The target is a putative nucleotidyltransferase from Thermobacillus, or possibly one domain of it.

Target sequence: MPERILARLQALCSDTPALERLVLFGSRAKGTHKYNSDIDLAAYWNGKPPADFHSRVDDAVELYSFDLVDANAVANPLLREEIEKYGVVLYEKERQEE

The site on the target centres on a helix carrying R80, E84, K85 and Y86, and the strand that follows it from V88 to E92. The N-terminal helix, R21 and the segment from R28 to H33 lie alongside. The binder is an antibody Fv, with its heavy and light chains each numbered sequentially rather than by an antibody convention.

Starting design: VH: EVQLVQSGPELKKPGASVKVSCKASGYTFEDYPINWVRQAPGQGLEWMGWILTYSGDPTYADDFKGRFVFSLDTSVSTAYLQISSLKAEDTAVYYCERGYILFNWGQGTLVTVSS VL: DIQVTQSPSSLSASVGDRVTITCITSTDDSFPLNWYQQKPGKVPKLLISGISLLRPGVPSRFSGSGSGTDFTLTISSLQPEDVATYYCLQKYGPLLTFGQGTKVEIK

Predicted complex (target, then binder):
Amino acid sequence: MPERILARLQALCSDTPALERLVLFGSRAKGTHKYNSDIDLAAYWNGKPPADFHSRVDDAVELYSFDLVDANAVANPLLREEIEKYGVVLYEKERQEE
Amino acid sequence: EVQLVQSGPELKKPGASVKVSCKASGYTFEDYPINWVRQAPGQGLEWMGWILTYSGDPTYADDFKGRFVFSLDTSVSTAYLQISSLKAEDTAVYYCERGYILFNWGQGTLVTVSS
Amino acid sequence: DIQVTQSPSSLSASVGDRVTITCITSTDDSFPLNWYQQKPGKVPKLLISGISLLRPGVPSRFSGSGSGTDFTLTISSLQPEDVATYYCLQKYGPLLTFGQGTKVEIK
Repeated sequence: MPERILARLQALCSDTPALERLVLFGSRAKGTHKYNSDIDLAAYWNGKPPADFHSRVDDAVELYSFDLVDANAVANPLLREEIEKYGVVLYEKERQEE
Repeated sequence: EVQLVQSGPELKKPGASVKVSCKASGYTFEDYPINWVRQAPGQGLEWMGWILTYSGDPTYADDFKGRFVFSLDTSVSTAYLQISSLKAEDTAVYYCERGYILFNWGQGTLVTVSS
Repeated sequence: DIQVTQSPSSLSASVGDRVTITCITSTDDSFPLNWYQQKPGKVPKLLISGISLLRPGVPSRFSGSGSGTDFTLTISSLQPEDVATYYCLQKYGPLLTFGQGTKVEIK
């Protein structure tokens, strides 16, 4: 994934208070992707996802195709493994009490 | 307040076994993996592997396949590292760490293996 | 087979100097790379995630950048409290790999 796209996604995530974590999965996370492969994203939410998040991701990824999965709703064990074991965290909200 | 509290230091002889515990609090244990990281005296950090807490599925780095076993007791939000057939070169501080980006660290457990 | 080569292994610099630490990865992917600081006798601390995201509470003199296989951590003006060993970390598949570390000292 191009660094420009990563930076744009990270900026969007930082501006999205309900988002806990954004994870890249699929072929791009495994290093098996082609140039035109979809950007597969899983989002972890604290509360209700914003209605406009999908369209904002679409803007951030420019001409790349993407899929956006609600990770909190994933029931398929193979998909969960793709996200949890092989996924690459692009953003994780700072939460603390540090 | 996320906390990872590890068991105390261990002094062992070669050939013995040790089990280090890592008790987690302040979050939902099954939401984050637990990593194990080794640091021998005066040396760098080595990622040993991780265990997915929702499934108990461990992944080991190549150098840690064999004598090193990760396990969980989810009823008490605790992860374990067991090292069998201890060798002098296993002398190190062992850290547990919560998460995918290695953000929250336990205090470390010194395991000393000497005759 | 995943290697992360960190350089230099140690350096000594004066207060106020710009310090640059480099990690070179064995894969030509744009995967996020993290940077850690370990002060003597302390547990490691995450400074930067995702190549360049500065963690809250980390001084702004720290920055990260990189592309392809070449990644850098920069301290724009070295301070006495920055004496530490610095590590990069990369994930490939289910595996994580630390660099060998860079020990930073004050002259």

All structures and binding effects described here come from computation, and none is measured. Each round applies one or two swaps to the baseline, the best design up to that point.

## Round 1: light F31Y

For the light F31Y variant, the predicted affinity holds steady. In CDR-L1, F31 only grazes target V88, whereas tyrosine rests against it. The added hydroxyl finds no hydrogen-bond partner on the target, and the closer fit seems to count for little. The baseline keeps F31.

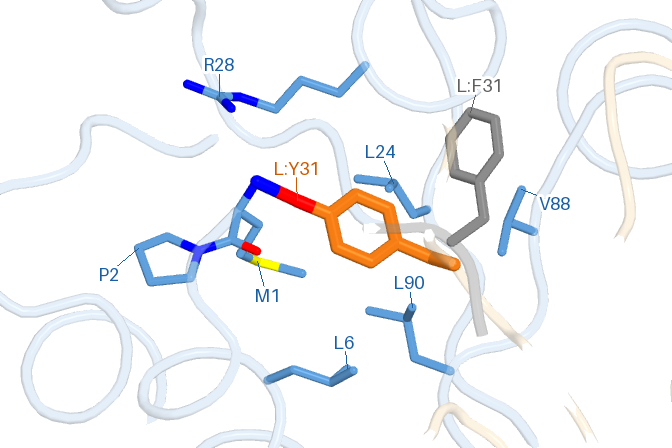
Light F31Y near target L24, R28, V88 and L90, with the old side chain in gray, the new one in orange and target residues in blue. These views use one predicted model apiece and draw its polar contacts as dashes; a bond that most other predictions lack is treated as absent in the text.

## Round 2: light K91L and G93I

Against the baseline, the variant with light K91L and G93I loses heavily on predicted affinity. In CDR-L3, K91 donates hydrogen bonds to the backbone of target K85 and G87, while G93 brushes A29, K85 and Y86. The variant cannot be placed reliably, so its contacts are unknown. Leucine cannot replace the lysine's side-chain bonds, and isoleucine may crowd the loop, but the two effects cannot be separated. Both swaps are dropped.

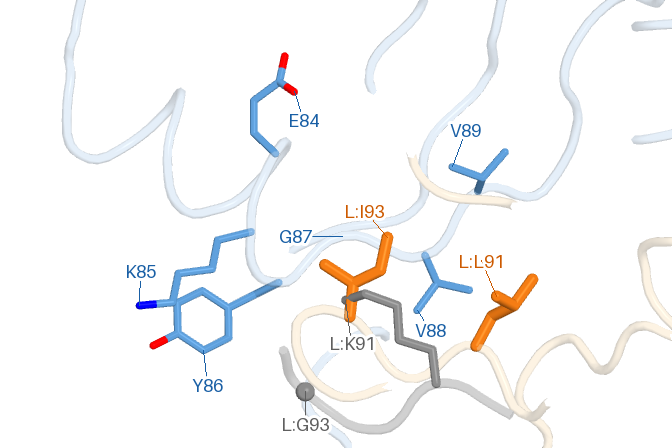
Light K91L and G93I, laid onto the earlier design's pose, beside target E84 through V89.

## Round 3: heavy Y54Q and I101K

The computed binding call for heavy Y54Q with I101K is a large loss. Y54 in CDR-H2 lies against target R80 and E84, and I101 in CDR-H3 against V89. No dependable binding mode emerges for the variant. Both swaps trade a largely nonpolar surface for a flexible polar chain, so either could undo the packing. Neither is kept.

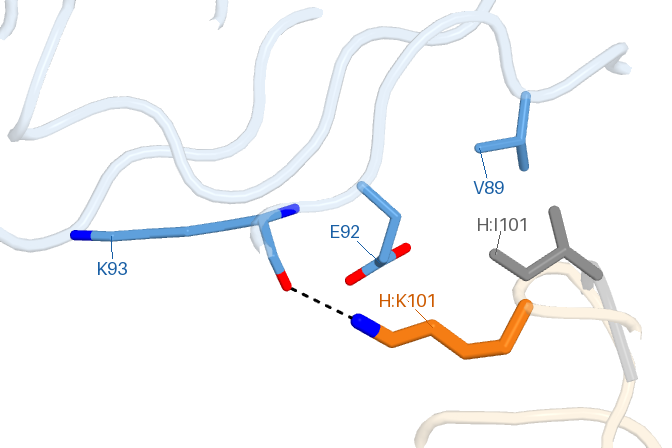
Heavy I101K with target V89, E92 and K93.

## Round 4: light P94D

Swapped into the baseline, light P94D is predicted to impair binding severely. The CDR-L3 proline sits against target K85 and Y86, and with aspartate the model finds no convincing arrangement of the complex. An acid beside a lysine might look attractive, but proline offers a nonpolar ring and restrains the backbone, and losing these probably matters more. P94 stays.

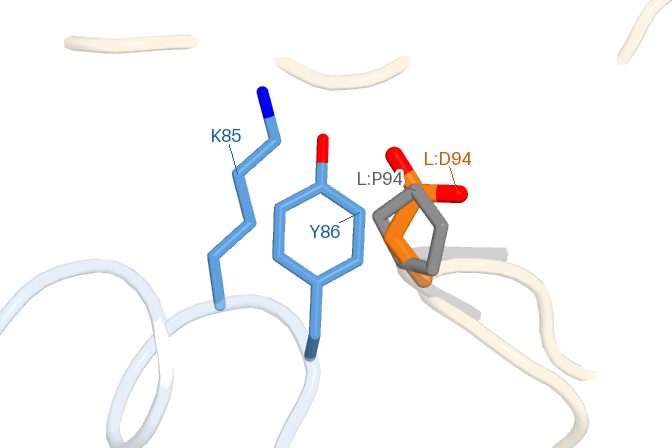
Light P94D beside target K85 and Y86.

## Round 5: light F31L

Predicted binding after light F31L is improved. Leucine gives up the phenylalanine's glancing contact with target V88 for an equally faint one with R28, which hardly explains the gain. Nearby, however, light S30 now touches and hydrogen-bonds to target E3, and light Y92 bonds to the backbone of target K30, although heavy F103 leaves target Q96. The smaller side chain may let the light-chain loops settle more favorably. F31L enters the baseline.

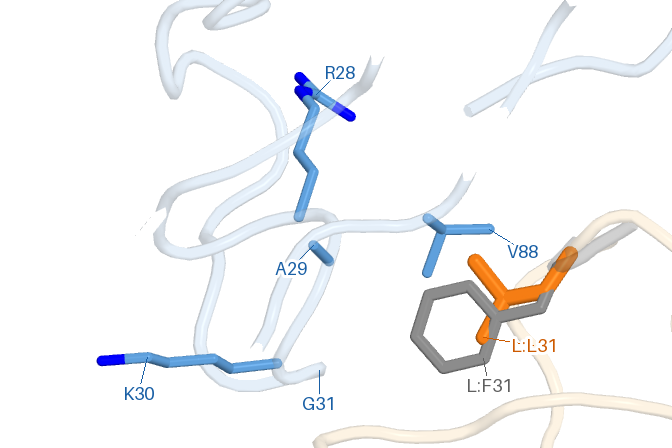
Light F31L with target R28 through G31 and V88.

## Round 6: light D29V

For the light D29V variant, the modelled affinity stays about level. In CDR-L1, D29 skims target M1, G31 and H33. Valine settles against G31, while light S30 loses its hold on target E3. These changes may offset each other, or both may be minor. D29 is retained.

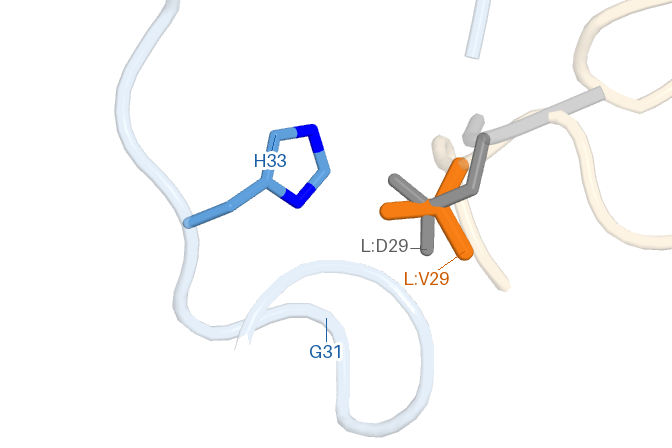
Light D29V near target G31 and H33.

## Round 7: light K91Y

Against the baseline, light K91Y loses by a wide margin on predicted affinity. Tyrosine leans on target V88, but the lysine's hydrogen bonds to the backbone of K85 and G87 disappear. Heavy Y100 also stops packing against target E84, light L53 leaves Q10, and light S30 loses its bond to E3.

Backbone carbonyls at the end of a helix are good partners for an ammonium group, and a ring apparently cannot stand in for it. This suggests that losing K91 could also account for round 2. The lysine stays.

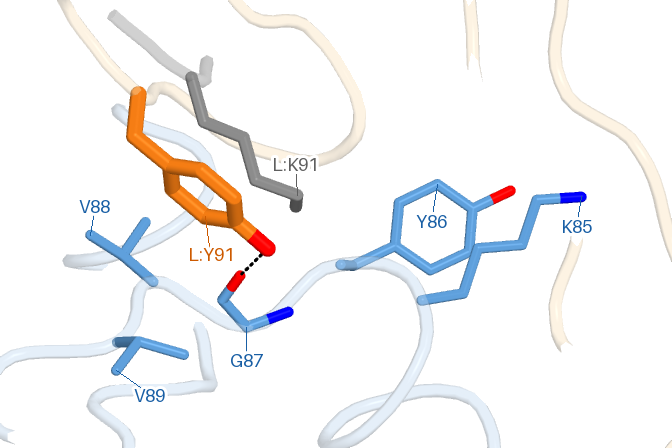
Light K91Y beside target K85 through V89.

## Round 8: heavy Y54W

The computed binding call for heavy Y54W is essentially no change. Tyrosine covers target R80 and E84, while tryptophan keeps the R80 contact and hydrogen-bonds to E84. Light S30 again lets go of target E3 with no net cost. Either aromatic ring appears to serve here, and the baseline keeps Y54.

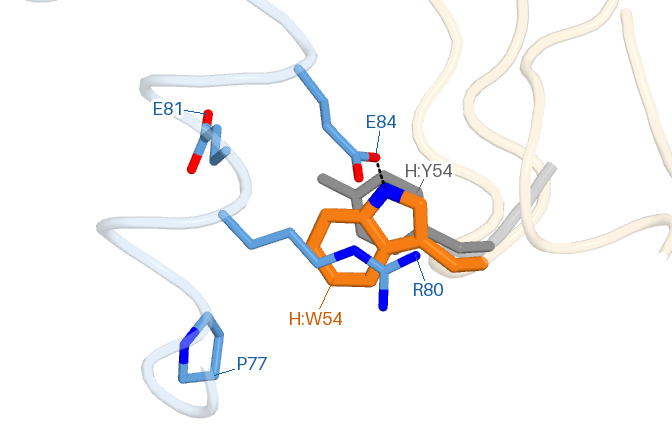
Heavy Y54W with target P77, R80, E81 and E84.

## Round 9: heavy D31Y and light L54I

Swapped in together, heavy D31Y and light L54I impair predicted binding. In CDR-H1, D31 has only a marginal contact with target R21, and the tyrosine variant bonds to R21 through its backbone. Light position 54, in CDR-L2, makes no consistent target contact with either side chain. Target E3 loses a hydrogen bond from light S30 and contact with light S67. Removing an acid near an arginine could be costly, but the contacts do not settle the cause. Both swaps are discarded.

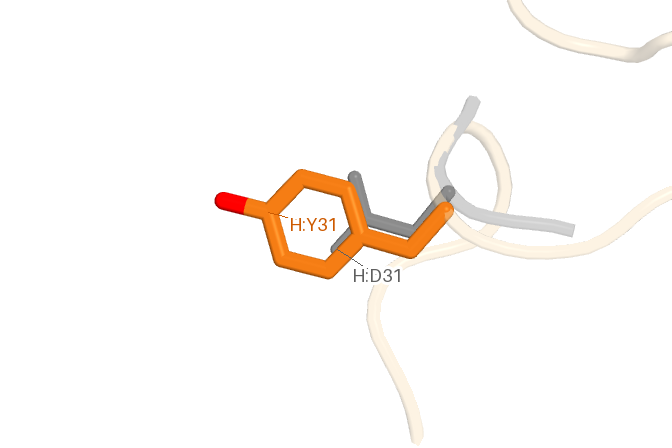
Heavy D31Y, with no target residue close enough to be drawn.

## Round 10: heavy Y54W and I101D

Predicted binding after heavy Y54W with I101D is sharply reduced. The baseline residues cover target R80, E84 and V89, but the variant has no trustworthy pose to compare. Since Y54W alone is neutral on this same baseline, I101D is the likely cause. It would put a charge against nonpolar V89, close to acidic E92. The lysine in round 3 also accompanies a large loss, which suggests a need for a hydrophobic side chain. The baseline stands.

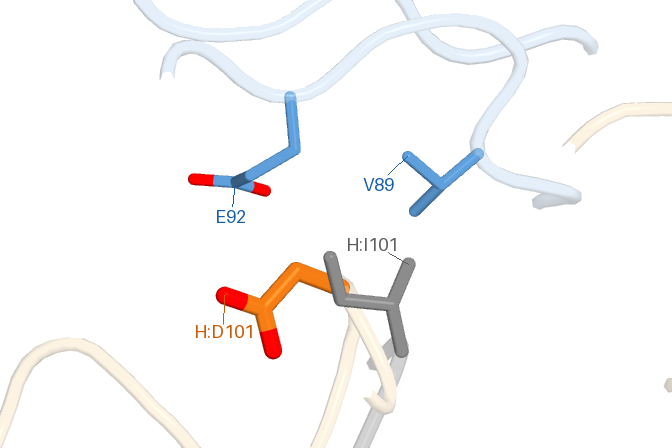
Heavy I101D near target V89 and E92.

## Round 11: heavy F103Y and light Y92L

For the variant with heavy F103Y and light Y92L, the predicted affinity improves. In CDR-H3, F103 has no lasting target contact, whereas tyrosine reaches R95. In CDR-L3, Y92 touches target K30 and G31 and bonds to the K30 backbone, while leucine keeps only the packing against K30.

Light G93 now forms a backbone-to-backbone hydrogen bond with target A29, and light K91 adds contact with V88, although the bond from light S30 to E3 goes. CDR-L3 may be seating more closely, but neither swap is tested alone. Both join the baseline.

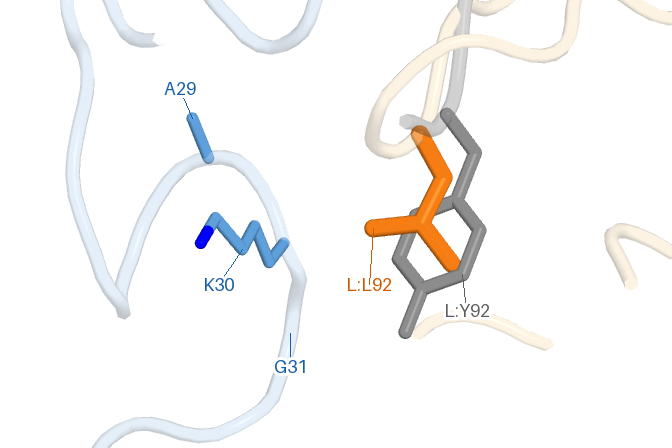
Light Y92L beside target A29, K30 and G31.

## Round 12: heavy Y100K and light D29G

Against the baseline, the variant with heavy Y100K and light D29G falls far behind on predicted affinity. Y100 in CDR-H3 spans target R21, E84 and V89 and hydrogen-bonds to E84. Lysine still touches E84 and V89, forming a salt bridge and a bond to the E84 backbone, but it gives up R21, which heavy Y32 now contacts.

In this baseline, light D29 touches and hydrogen-bonds to target H33 and M1, the latter through the M1 backbone. Glycine leaves only a trace of contact with M1. The new salt bridge evidently does not make up for the lost ring, the lost aspartate or both. Neither swap is kept.

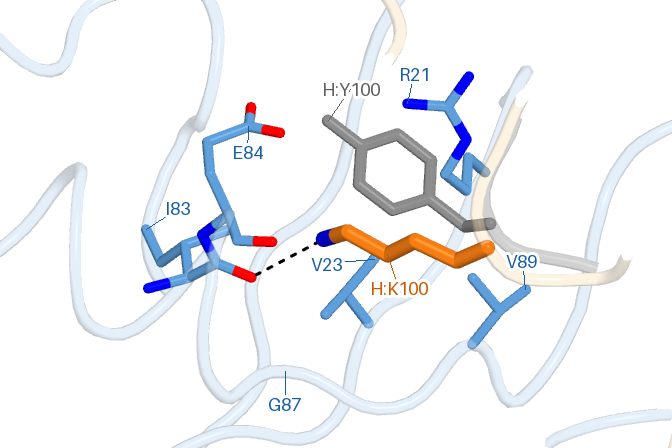
Heavy Y100K among target R21, V23, I83, E84, G87 and V89.

## Round 13: light L53F and P94D

The computed binding call for light L53F with P94D is a large loss. In CDR-L2, L53 rests on target Q10, whereas phenylalanine only skims Q10 and Y91. D94 occupies the proline's place against target K85 and Y86 but forms no salt bridge. Heavy Y103 gains contact and a hydrogen bond with target E94, and heavy D57 no longer sits close to the like charge of E81, yet neither change rescues the variant. Round 4 makes P94D the main suspect, though L53F may contribute. Both are dropped.

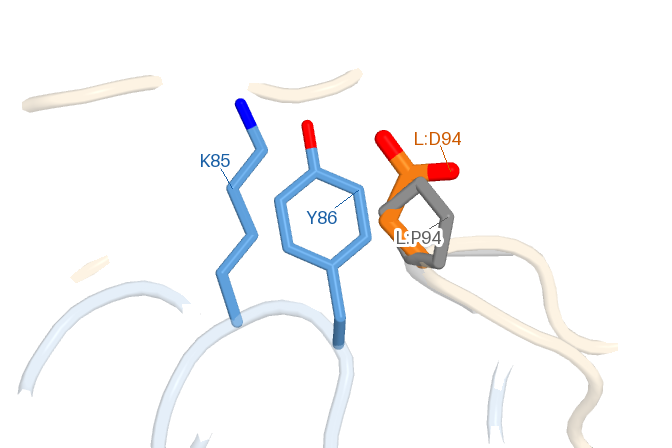
Light P94D with target K85 and Y86.

## Round 14: light L31E

Swapped into the baseline, light L31E is expected to weaken binding greatly. Leucine lightly touches target L24 and R28, while glutamate makes no stable contact, even with that arginine. Heavy L52 loses its packing on target K85, light K91 on V88, and light L92 on K30. An unpaired charge in this partly nonpolar spot may unsettle the wider interface. L31 stays.

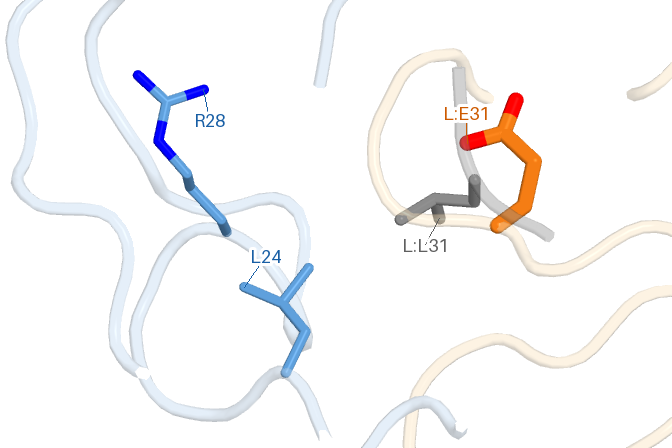
Light L31E near target L24 and R28.

## Round 15: heavy Y100W and light I51T

Predicted binding after heavy Y100W with light I51T is improved. Tryptophan covers the same target residues as tyrosine, R21, E84 and V89, and directs its hydrogen bond to the E84 backbone. In CDR-L2, threonine retains little of the isoleucine's contact with target L6, while light L53 gains contact with Y91. The broader ring may cover its patch better, or the smaller threonine may let its loop shift, so the credit remains undivided. Both swaps are carried forward.

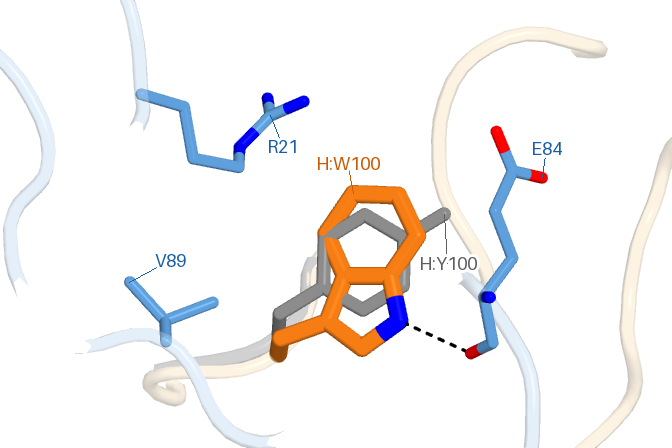
Heavy Y100W against target R21, E84 and V89.

## The resulting design

The best design carries heavy Y100W and F103Y with light F31L, I51T and Y92L. It is predicted to bind far better than the start, and its interface is modelled with confidence.

Final design: VH: EVQLVQSGPELKKPGASVKVSCKASGYTFEDYPINWVRQAPGQGLEWMGWILTYSGDPTYADDFKGRFVFSLDTSVSTAYLQISSLKAEDTAVYYCERGWILYNWGQGTLVTVSS VL: DIQVTQSPSSLSASVGDRVTITCITSTDDSLPLNWYQQKPGKVPKLLISGTSLLRPGVPSRFSGSGSGTDFTLTISSLQPEDVATYYCLQKLGPLLTFGQGTKVEIK

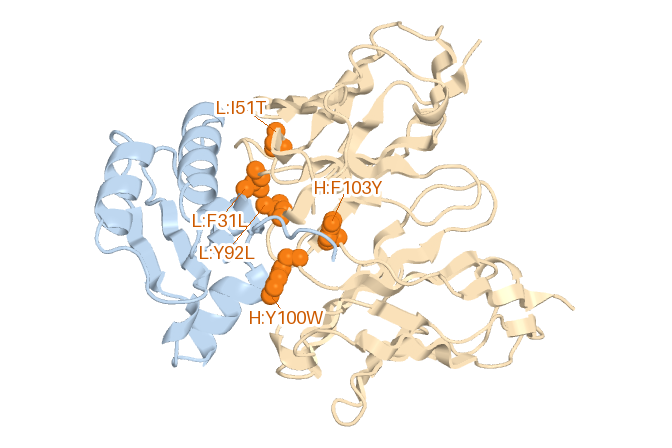
The whole final complex, with the target in pale blue, the binder in pale orange and the side chains that differ from the start as orange spheres.

## What the target wants

The predictions favor a binder anchored on target E84 through V89. Light K91 supplies an ammonium group to the backbone of K85 and G87, and light P94 a nonpolar ring against K85 and Y86. On the heavy chain, the favored pattern is a broad aromatic at 100 across target R21, E84 and V89, a hydrophobic residue at 101 against V89, and tyrosine or tryptophan at 54 over R80. Heavy W50, L52 and D57 surround target K85 throughout, though they are never varied.

Toward target R28 through K30, the predictions favor leucine over an aromatic ring at light 31. The favored designs also have leucine at light 92 and glycine at light 93, whose backbone bonds to target A29.

They argue against replacing light K91 with a hydrophobic or aromatic residue, and against acids at light 31 and 94. Charges at heavy 100 and 101 also look unfavorable, though that evidence comes from paired swaps. Although this site is rich in charged residues, every variant that introduces a new charged side chain is predicted to bind far worse.